User: A tryptophan sits on a helix at the site I'm studying, in the Swi5-dependent recombination DNA repair protein 1 homolog from Ixodidae.

The target is: MESPTPEEKAPRSKDLLENDPALLQKAISNAQREVSRKEDILRQLNIVKSHRKKNQEEPITELIQQWRSAAQQAILDFQQHMAEPRPGLKDILANFQIEPSVIGYSEDDDCFV

The starting 78-residue minibinder is: MSKLIELIKSDPVIQKFISNGGSGEEDAEEFYKALKKYFPDIEPKELDLIIIALKIYSMLGLSEKAWEILEKFIKKLQ

Modelled complex:
């Protein structure tokens, strides 16, 4: 029941393992453990999927506003890494083809809102 | 929870996107599809802003910041 210790996936799990029944059985046990691990990951992913679906109704707008702030900060950090003369925000957004309304840029005020 | 973040951080498509910051629109589409494997209900418009931030920090060579932002995003989706 307690499988052989999987302390190592025998580094020699190749043709030599097929000539030794005990080593072959260890390789089979390691493969079964890996399948079980992947099944557990799939179950966790399904739980995350269900949880996100439950939480998605509201407030999706608040999440988008949080990510807007992250994108704005990235644009500002990009501007600060540019050599002089540094491009303006409008030029940076145009270069990345970012719509002002998506990122919350005010063309009239030349700032983020 | 940390198991999902570790799985995402080891995804080769996601790693490529974080490392390769200067790629074109095709890389953003591949990133979306890779992330959709973990969050099937995610919509492209939900990722637009995060993709902008990730691309920029990756282009600046600030991969640690890009990973930090992605991890925050993943935690908020849960």
């Amino acid at each position: 029941m307690e499988s052989p210790t999987p302390e190592e996936k025998a580094p020699r799990s190749k043709d030599l393992l097929e000539n030794d029944p005990a080593l072959l059985q260890k390789a089979i046990s390691n493969a079964q453990r890996e399948v079980s691990r992947k099944e557990d990951i799939l179950r966790q992913l399904n739980i995350v999927k269900s949880h996100r679906k439950k939480n998605q109704e509201e407030p999706i707008t608040e999440l988008i506003q949080q990510w807007r702030s992250a994108a704005q900060q990235a644009i500002l950090d990009f501007q600060q890494h540019m050599a002089e003369p540094r491009p303006g925000l409008k030029d940076i957004l145009a270069n990345f083809q970012i719509e002002p309304s998506v990122i919350g840029y005010s063309e009239d005020d030349d700032c983020f809102v | 929870m940390s198991k999902l973040i570790e799985l995402i951080k080891s995804d080769p498509v996601i790693q490529k996107f974080i490392s390769n910051g200067g790629s074109g629109e095709e890389d953003a589409e591949e990133f979306y599809k890779a992330l959709k494997k973990y969050f099937p209900d995610i919509e492209p418009k939900e990722l637009d802003l995060i993709i902008i931030a990730l691309k920029i920090y990756s282009m600046l060579g600030l991969s640690e910041k890009a990973w930090e932002i992605l991890e925050k995003f993943i935690k908020k989706l849960q």

How do they meet?

Model: Every structure and outcome here comes from computational prediction, with no binding measured. That tryptophan is the target's W67, and binder residues L49, I50, F73 and K76 lie against it. The binder's fourth helix continues through I52, I56, Y57, M59 and L60, covering a largely nonpolar target surface that includes A71, A74, F78 and F96.

User: Does Y57H in the binder improve complementarity at the interface?

Model: No, predicted binding worsens. Like tyrosine, histidine touches target A74 and D77 and hydrogen-bonds to D77. The binder shifts, bringing its A53 against target A70, but these contacts don't explain the decline. The start remains the running best.

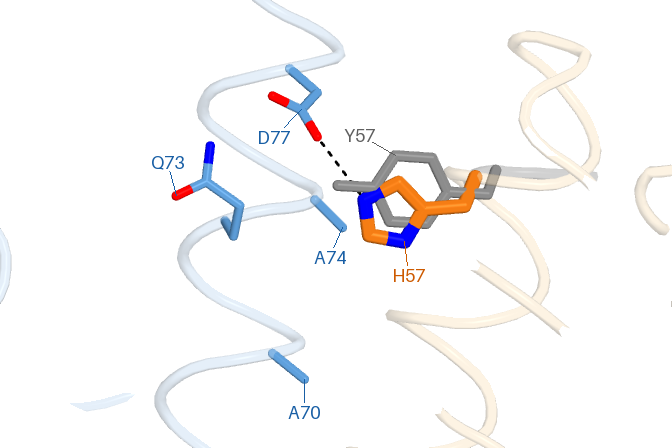
Y57H beside target A74 and D77, with the old side chain gray, the new one orange and target residues blue. These views use one predicted model apiece and draw its polar contacts as dashes; the text counts only contacts that most of the models share.

User: Indicate whether L7K raises, lowers or preserves binding.

Model: It roughly preserves predicted binding. The pose moves, but neither side chain at this first-helix position keeps contact with the target. The change is not kept.

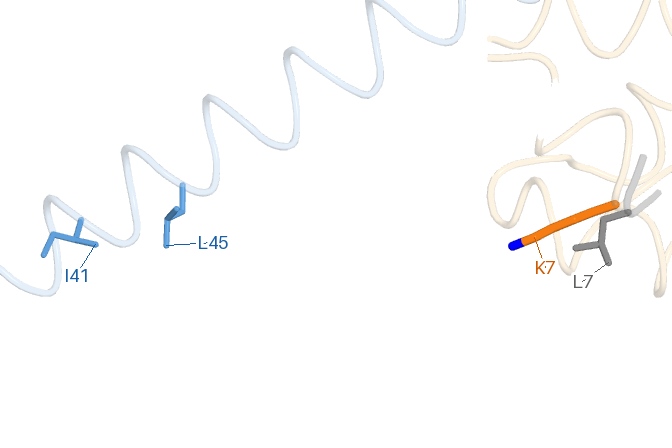
L7K, shown with target I41 and L45.

User: Would E25I/I52Q/L60E bind better or worse than the running best?

Model: Far worse, the prediction says, with no reliable placement of the binder. Beforehand, binder I52 touches target A71 and I98, L60 meets target F78 and H81, and E25 has no lasting contact. Making hydrophobic contact residues polar is a plausible cause, though no change is tested alone. All are discarded.

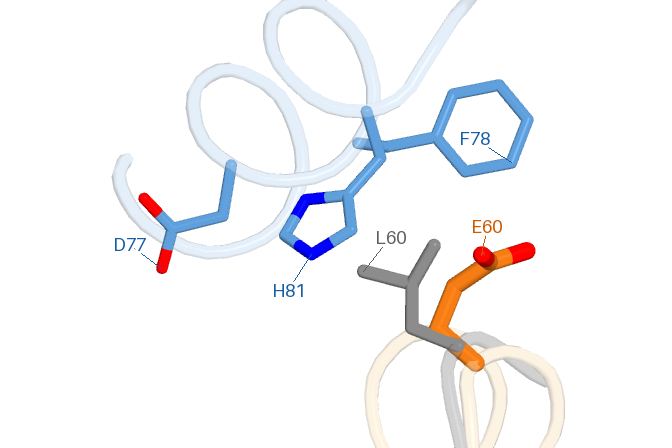
L60E laid onto the earlier pose, near target D77, F78 and H81.

User: Classify A53E/K72V/F73L as affinity-enhancing, affinity-reducing or neutral.

Model: Affinity-reducing in the model, so the start stands. Binder E53 presses on target A70 and A74, which alanine only grazes. In the binder's fifth helix, L73 still meets target W67, while V72 loses lysine's faint contact with it. The pose shifts and binder I52 leaves target A71, perhaps because glutamate crowds the helices apart.

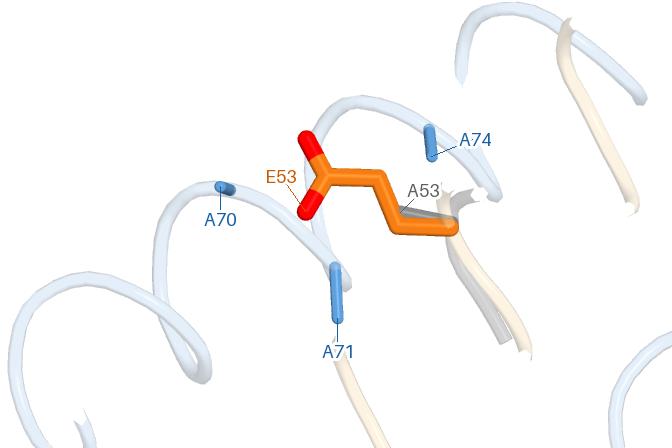
A53E facing target A70, A71 and A74.

User: Does F39Y/E46A/L60F improve the fit to the target?

Model: No, predicted binding worsens sharply, and the design is dropped with no dependable pose. Alanine cannot make binder E46's hydrogen bond to target Q56, and a ring replacing L60 may crowd target F78 and H81. Binder F39, in a loop, originally just brushes target R52. Their effects can't be separated.

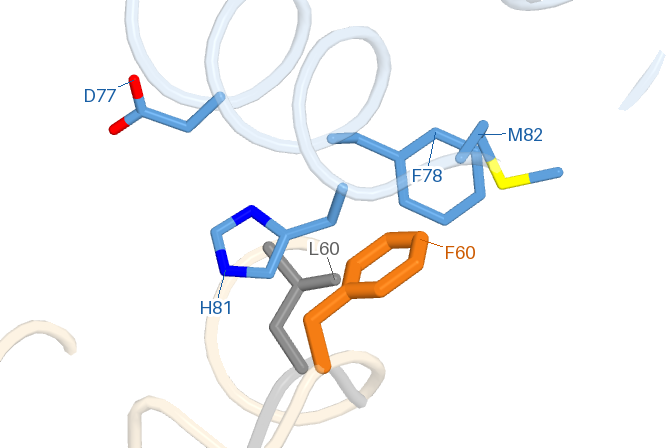
L60F overlaid on the earlier pose, with target F78, H81 and M82.

User: Does Y38F/L60F/K65Q raise, lower or preserve binding?

Model: It greatly lowers predicted binding, again leaving the placement uncertain, and nothing is kept. In the running best, binder Y38 has no stable contact and K65 only skims target D77. Suspicion therefore falls on L60F, shared with the previous design, though it isn't isolated.

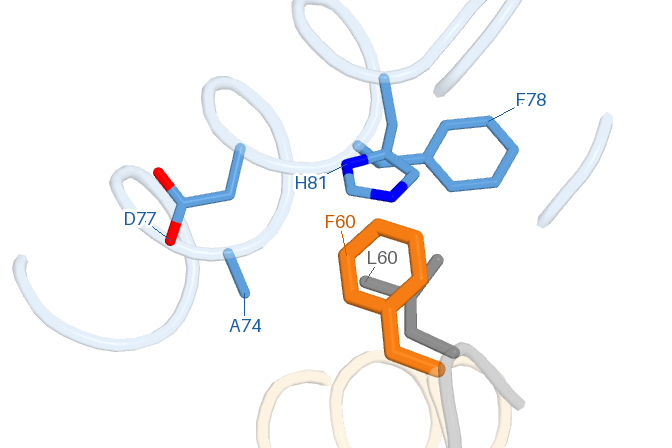
L60F with target A74, D77, F78 and H81.

User: Would A53Y/L60Y/Q78T bind better or worse than the running best?

Model: Much worse by prediction, with no trustworthy complex, so the start stays. Large rings replace binder A53, near target A70 and A74, and L60, against target F78 and H81. Either may be too bulky. The binder's terminal Q78 originally has a backbone hydrogen bond with target H51, whose fate is unclear.

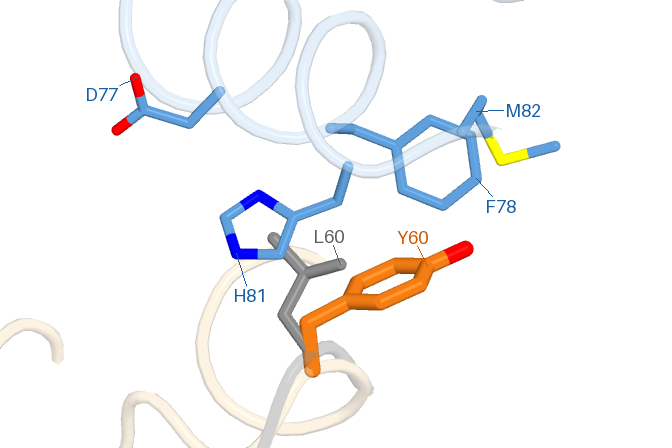
L60Y placed on the earlier pose, beside target F78 and H81.

User: How would you classify L49Y for affinity?

Model: Affinity-enhancing, as modelled. Tyrosine keeps leucine's contacts with target W67, R68, A71, V102 and I103. In a shifted pose, it also reaches target I64 and hydrogen-bonds to the backbone of V102. The ring probably fills this pocket more fully while its hydroxyl finds a polar partner. This design becomes the running best.

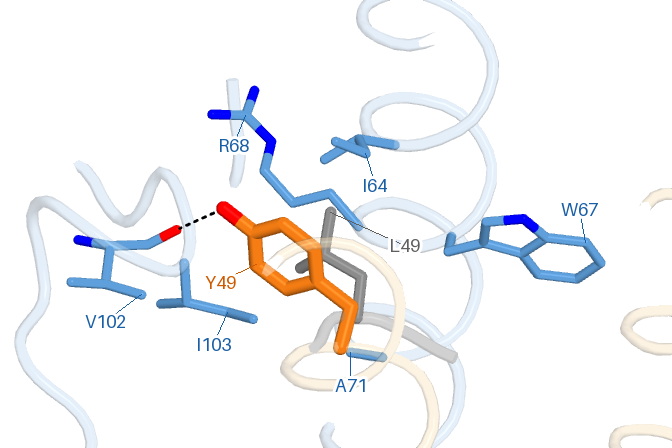
L49Y among target I64, W67, R68, A71, V102 and I103.

User: Does E46L/L60M/K72E improve complementarity?

Model: Yes, predicted binding improves, and all three changes carry forward. Binder position 46 trades target I60 for L63, I64 and W67, a greasy patch suited to leucine. Flexible M60 retains target F78 and H81 and adds D77, while E72 settles against target W67. Elsewhere, binder E43 gains target I60 and I64, and K55 gains target F96, though Y49 loses target I64 and K76 leaves target W67. No single change can take the credit.

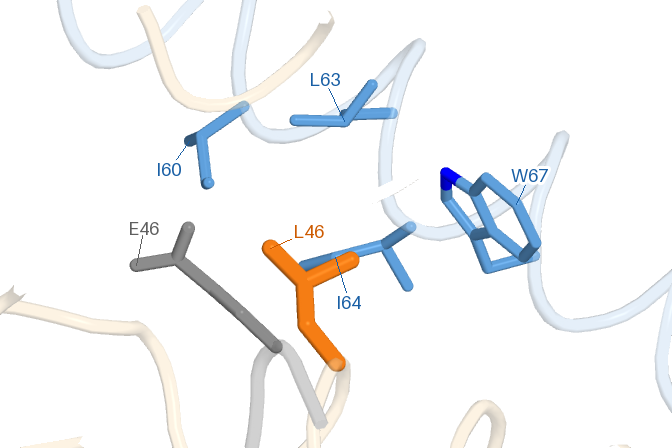
E46L beside target I60, L63, I64 and W67.

User: Indicate whether Y49D/I52M/F73Y raises, lowers or preserves binding.

Model: It lowers computed binding steeply and is set aside. Binder D49 holds only target W67 and R68, losing the backbone hydrogen bond, and M52 keeps target I98 but loses A71. Binder Y73 gains a hydrogen bond to the backbone of target Q66. That apparently cannot offset a short, charged side chain in a mostly nonpolar pocket.

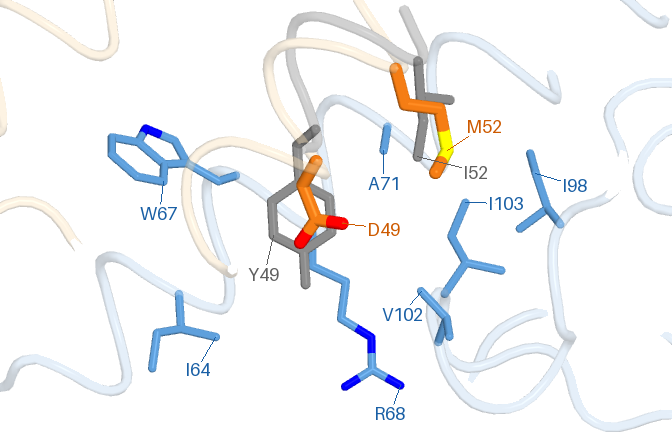
Y49D and I52M with target W67, R68, A71, I98 and V102.

User: Would Y49W/Y57H/L77I bind better or worse than the running best?

Model: Far worse in the prediction, so it isn't adopted. Tryptophan touches the same target residues as binder Y49 but lacks the bond to target V102, suggesting that an aromatic ring is not enough. However, Y57H is already unfavorable alone, and here it loses packing on target D77 while keeping the hydrogen bond. Binder position 77 grazes target L63 either way.

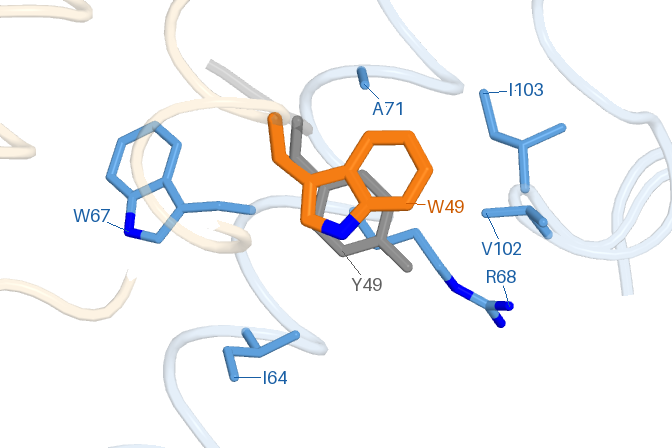
Y49W among target W67, R68, A71, V102 and I103.

User: Classify M1S/E25K/I56A as enhancing, reducing or neutral for affinity.

Model: Enhancing, by prediction, making this the running best. Binder A56 keeps target A74 and F96 but gives up I75 and F78. Its neighbors take over: I52 gains target I75 and I103, the latter lost by binder Y49, and M59 gains target F78. A smaller residue may let the helix sit closer. Binder S1 has no steady contact and K25 merely brushes target Q97, although neither can be ruled out.

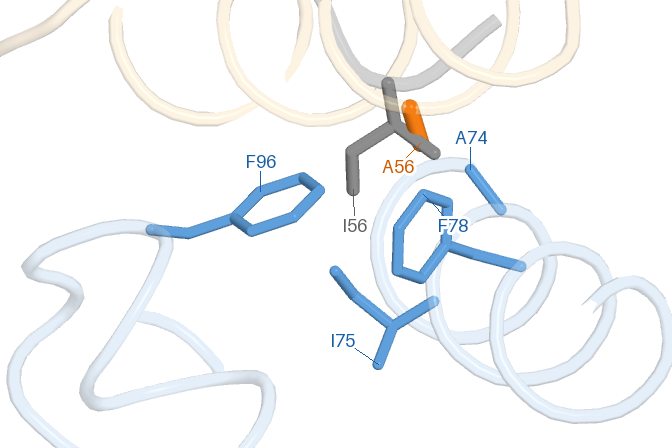
I56A facing target A74, I75, F78 and F96.

User: Does K55Q improve the fit at the interface?

Model: No, predicted binding is essentially unchanged, and K55 stays. Both side chains rest on target F96, so their hydrocarbon stems probably matter more than charge.

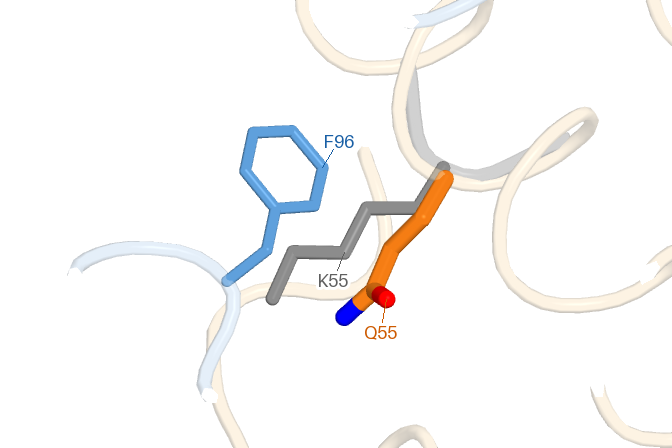
K55Q beside target F96, with the old binder laid onto the new pose.

User: Does L46E/K55G/M60L raise, lower or preserve binding?

Model: It lowers expected binding and is not retained. Binder E46 keeps target I64 but loses L63 and W67, G55 scarcely reaches target F96, and L60 loses target D77. Binder M59 also leaves target F78, and K76 replaces I69 against target W67. Thinner packing along the helix is the likely cost.

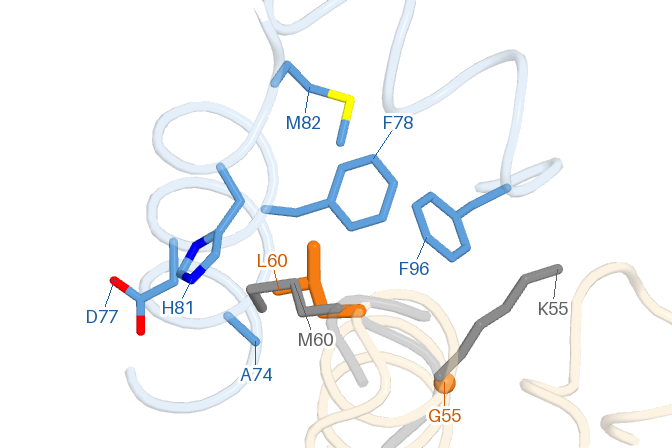
M60L and K55G with target D77, F78, H81 and F96.

User: Would Y49I/A56L/K76L bind better or worse than the running best?

Model: Far worse, as computed, so the running best holds. Binder I49 reaches only target W67 and R68, without the bond to V102. Binder L76 exchanges target L63 and a hydrogen bond to Q66 for W67. Binder L56 gains target I75 and F78, but I52 loses target I103 and M59 loses target F78, consistent with bulk at 56 displacing its neighbors.

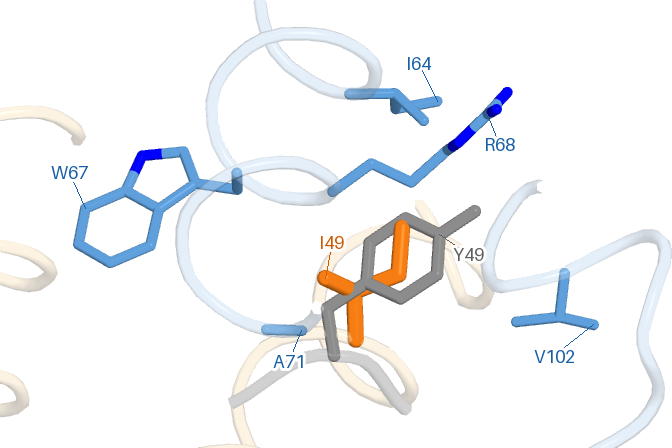
Y49I near target W67, R68 and V102, with the old binder laid onto the new pose.

User: Is Y49K/K55I/I69K affinity-enhancing, affinity-reducing or neutral?

Model: Strongly affinity-reducing in the model, with no credible pose, and it is discarded. Lysines replace binder Y49, in the pocket by target V102, and I69, against target W67. Burying those charges is probably costly. The part played by K55I, beside target F96, is unknown.

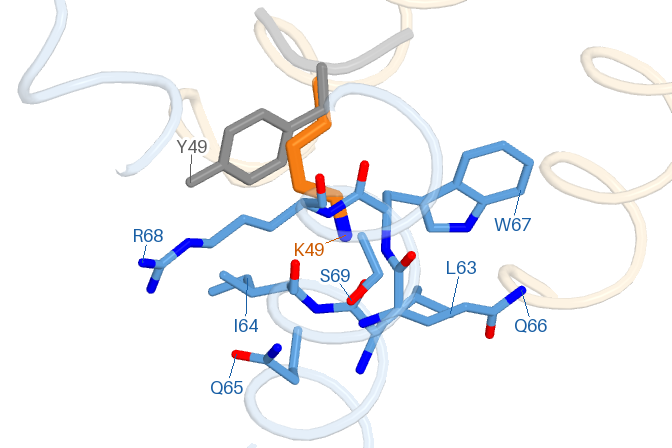
Y49K set onto the earlier pose, near target I64, W67 and R68.

User: Which design is best overall, and what does this target want?

Model: The best carries M1S/E25K/E46L/L49Y/I56A/L60M/K72E. It is predicted to bind far better than the start, with a confidently modelled interface.

Its sequence is: SSKLIELIKSDPVIQKFISNGGSGKEDAEEFYKALKKYFPDIEPKLLDYIIIALKAYSMMGLSEKAWEILEEFIKKLQ

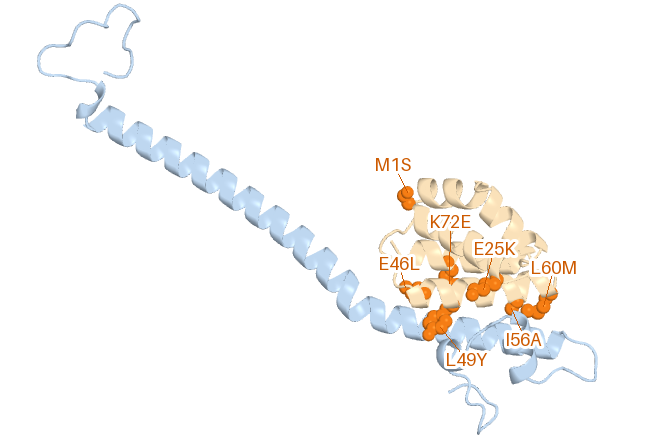
The whole final complex, with the target pale blue, the binder pale orange and side chains that differ from the start as orange spheres.

The predictions favor a mostly hydrophobic binder helix anchored by Y49, which fills the pocket beside target W67 and hydrogen-bonds to the backbone of target V102. They also prefer tyrosine to histidine at binder position 57, opposite target D77. Single changes support both preferences, and show that binder position 55 accepts lysine or glutamine.

Grouped changes suggest the rest: leucine at binder position 46 for the patch around target I64, a nonpolar I52, small residues at 53 and 56, and flexible methionine at 60 against target F78 and H81. Binder I50, I69, E72 and F73 complete the cover over target W67. The predictions disfavor designs that replace binder Y49, put an aromatic ring or a negative charge at 60, or add bulk at 53 or 56.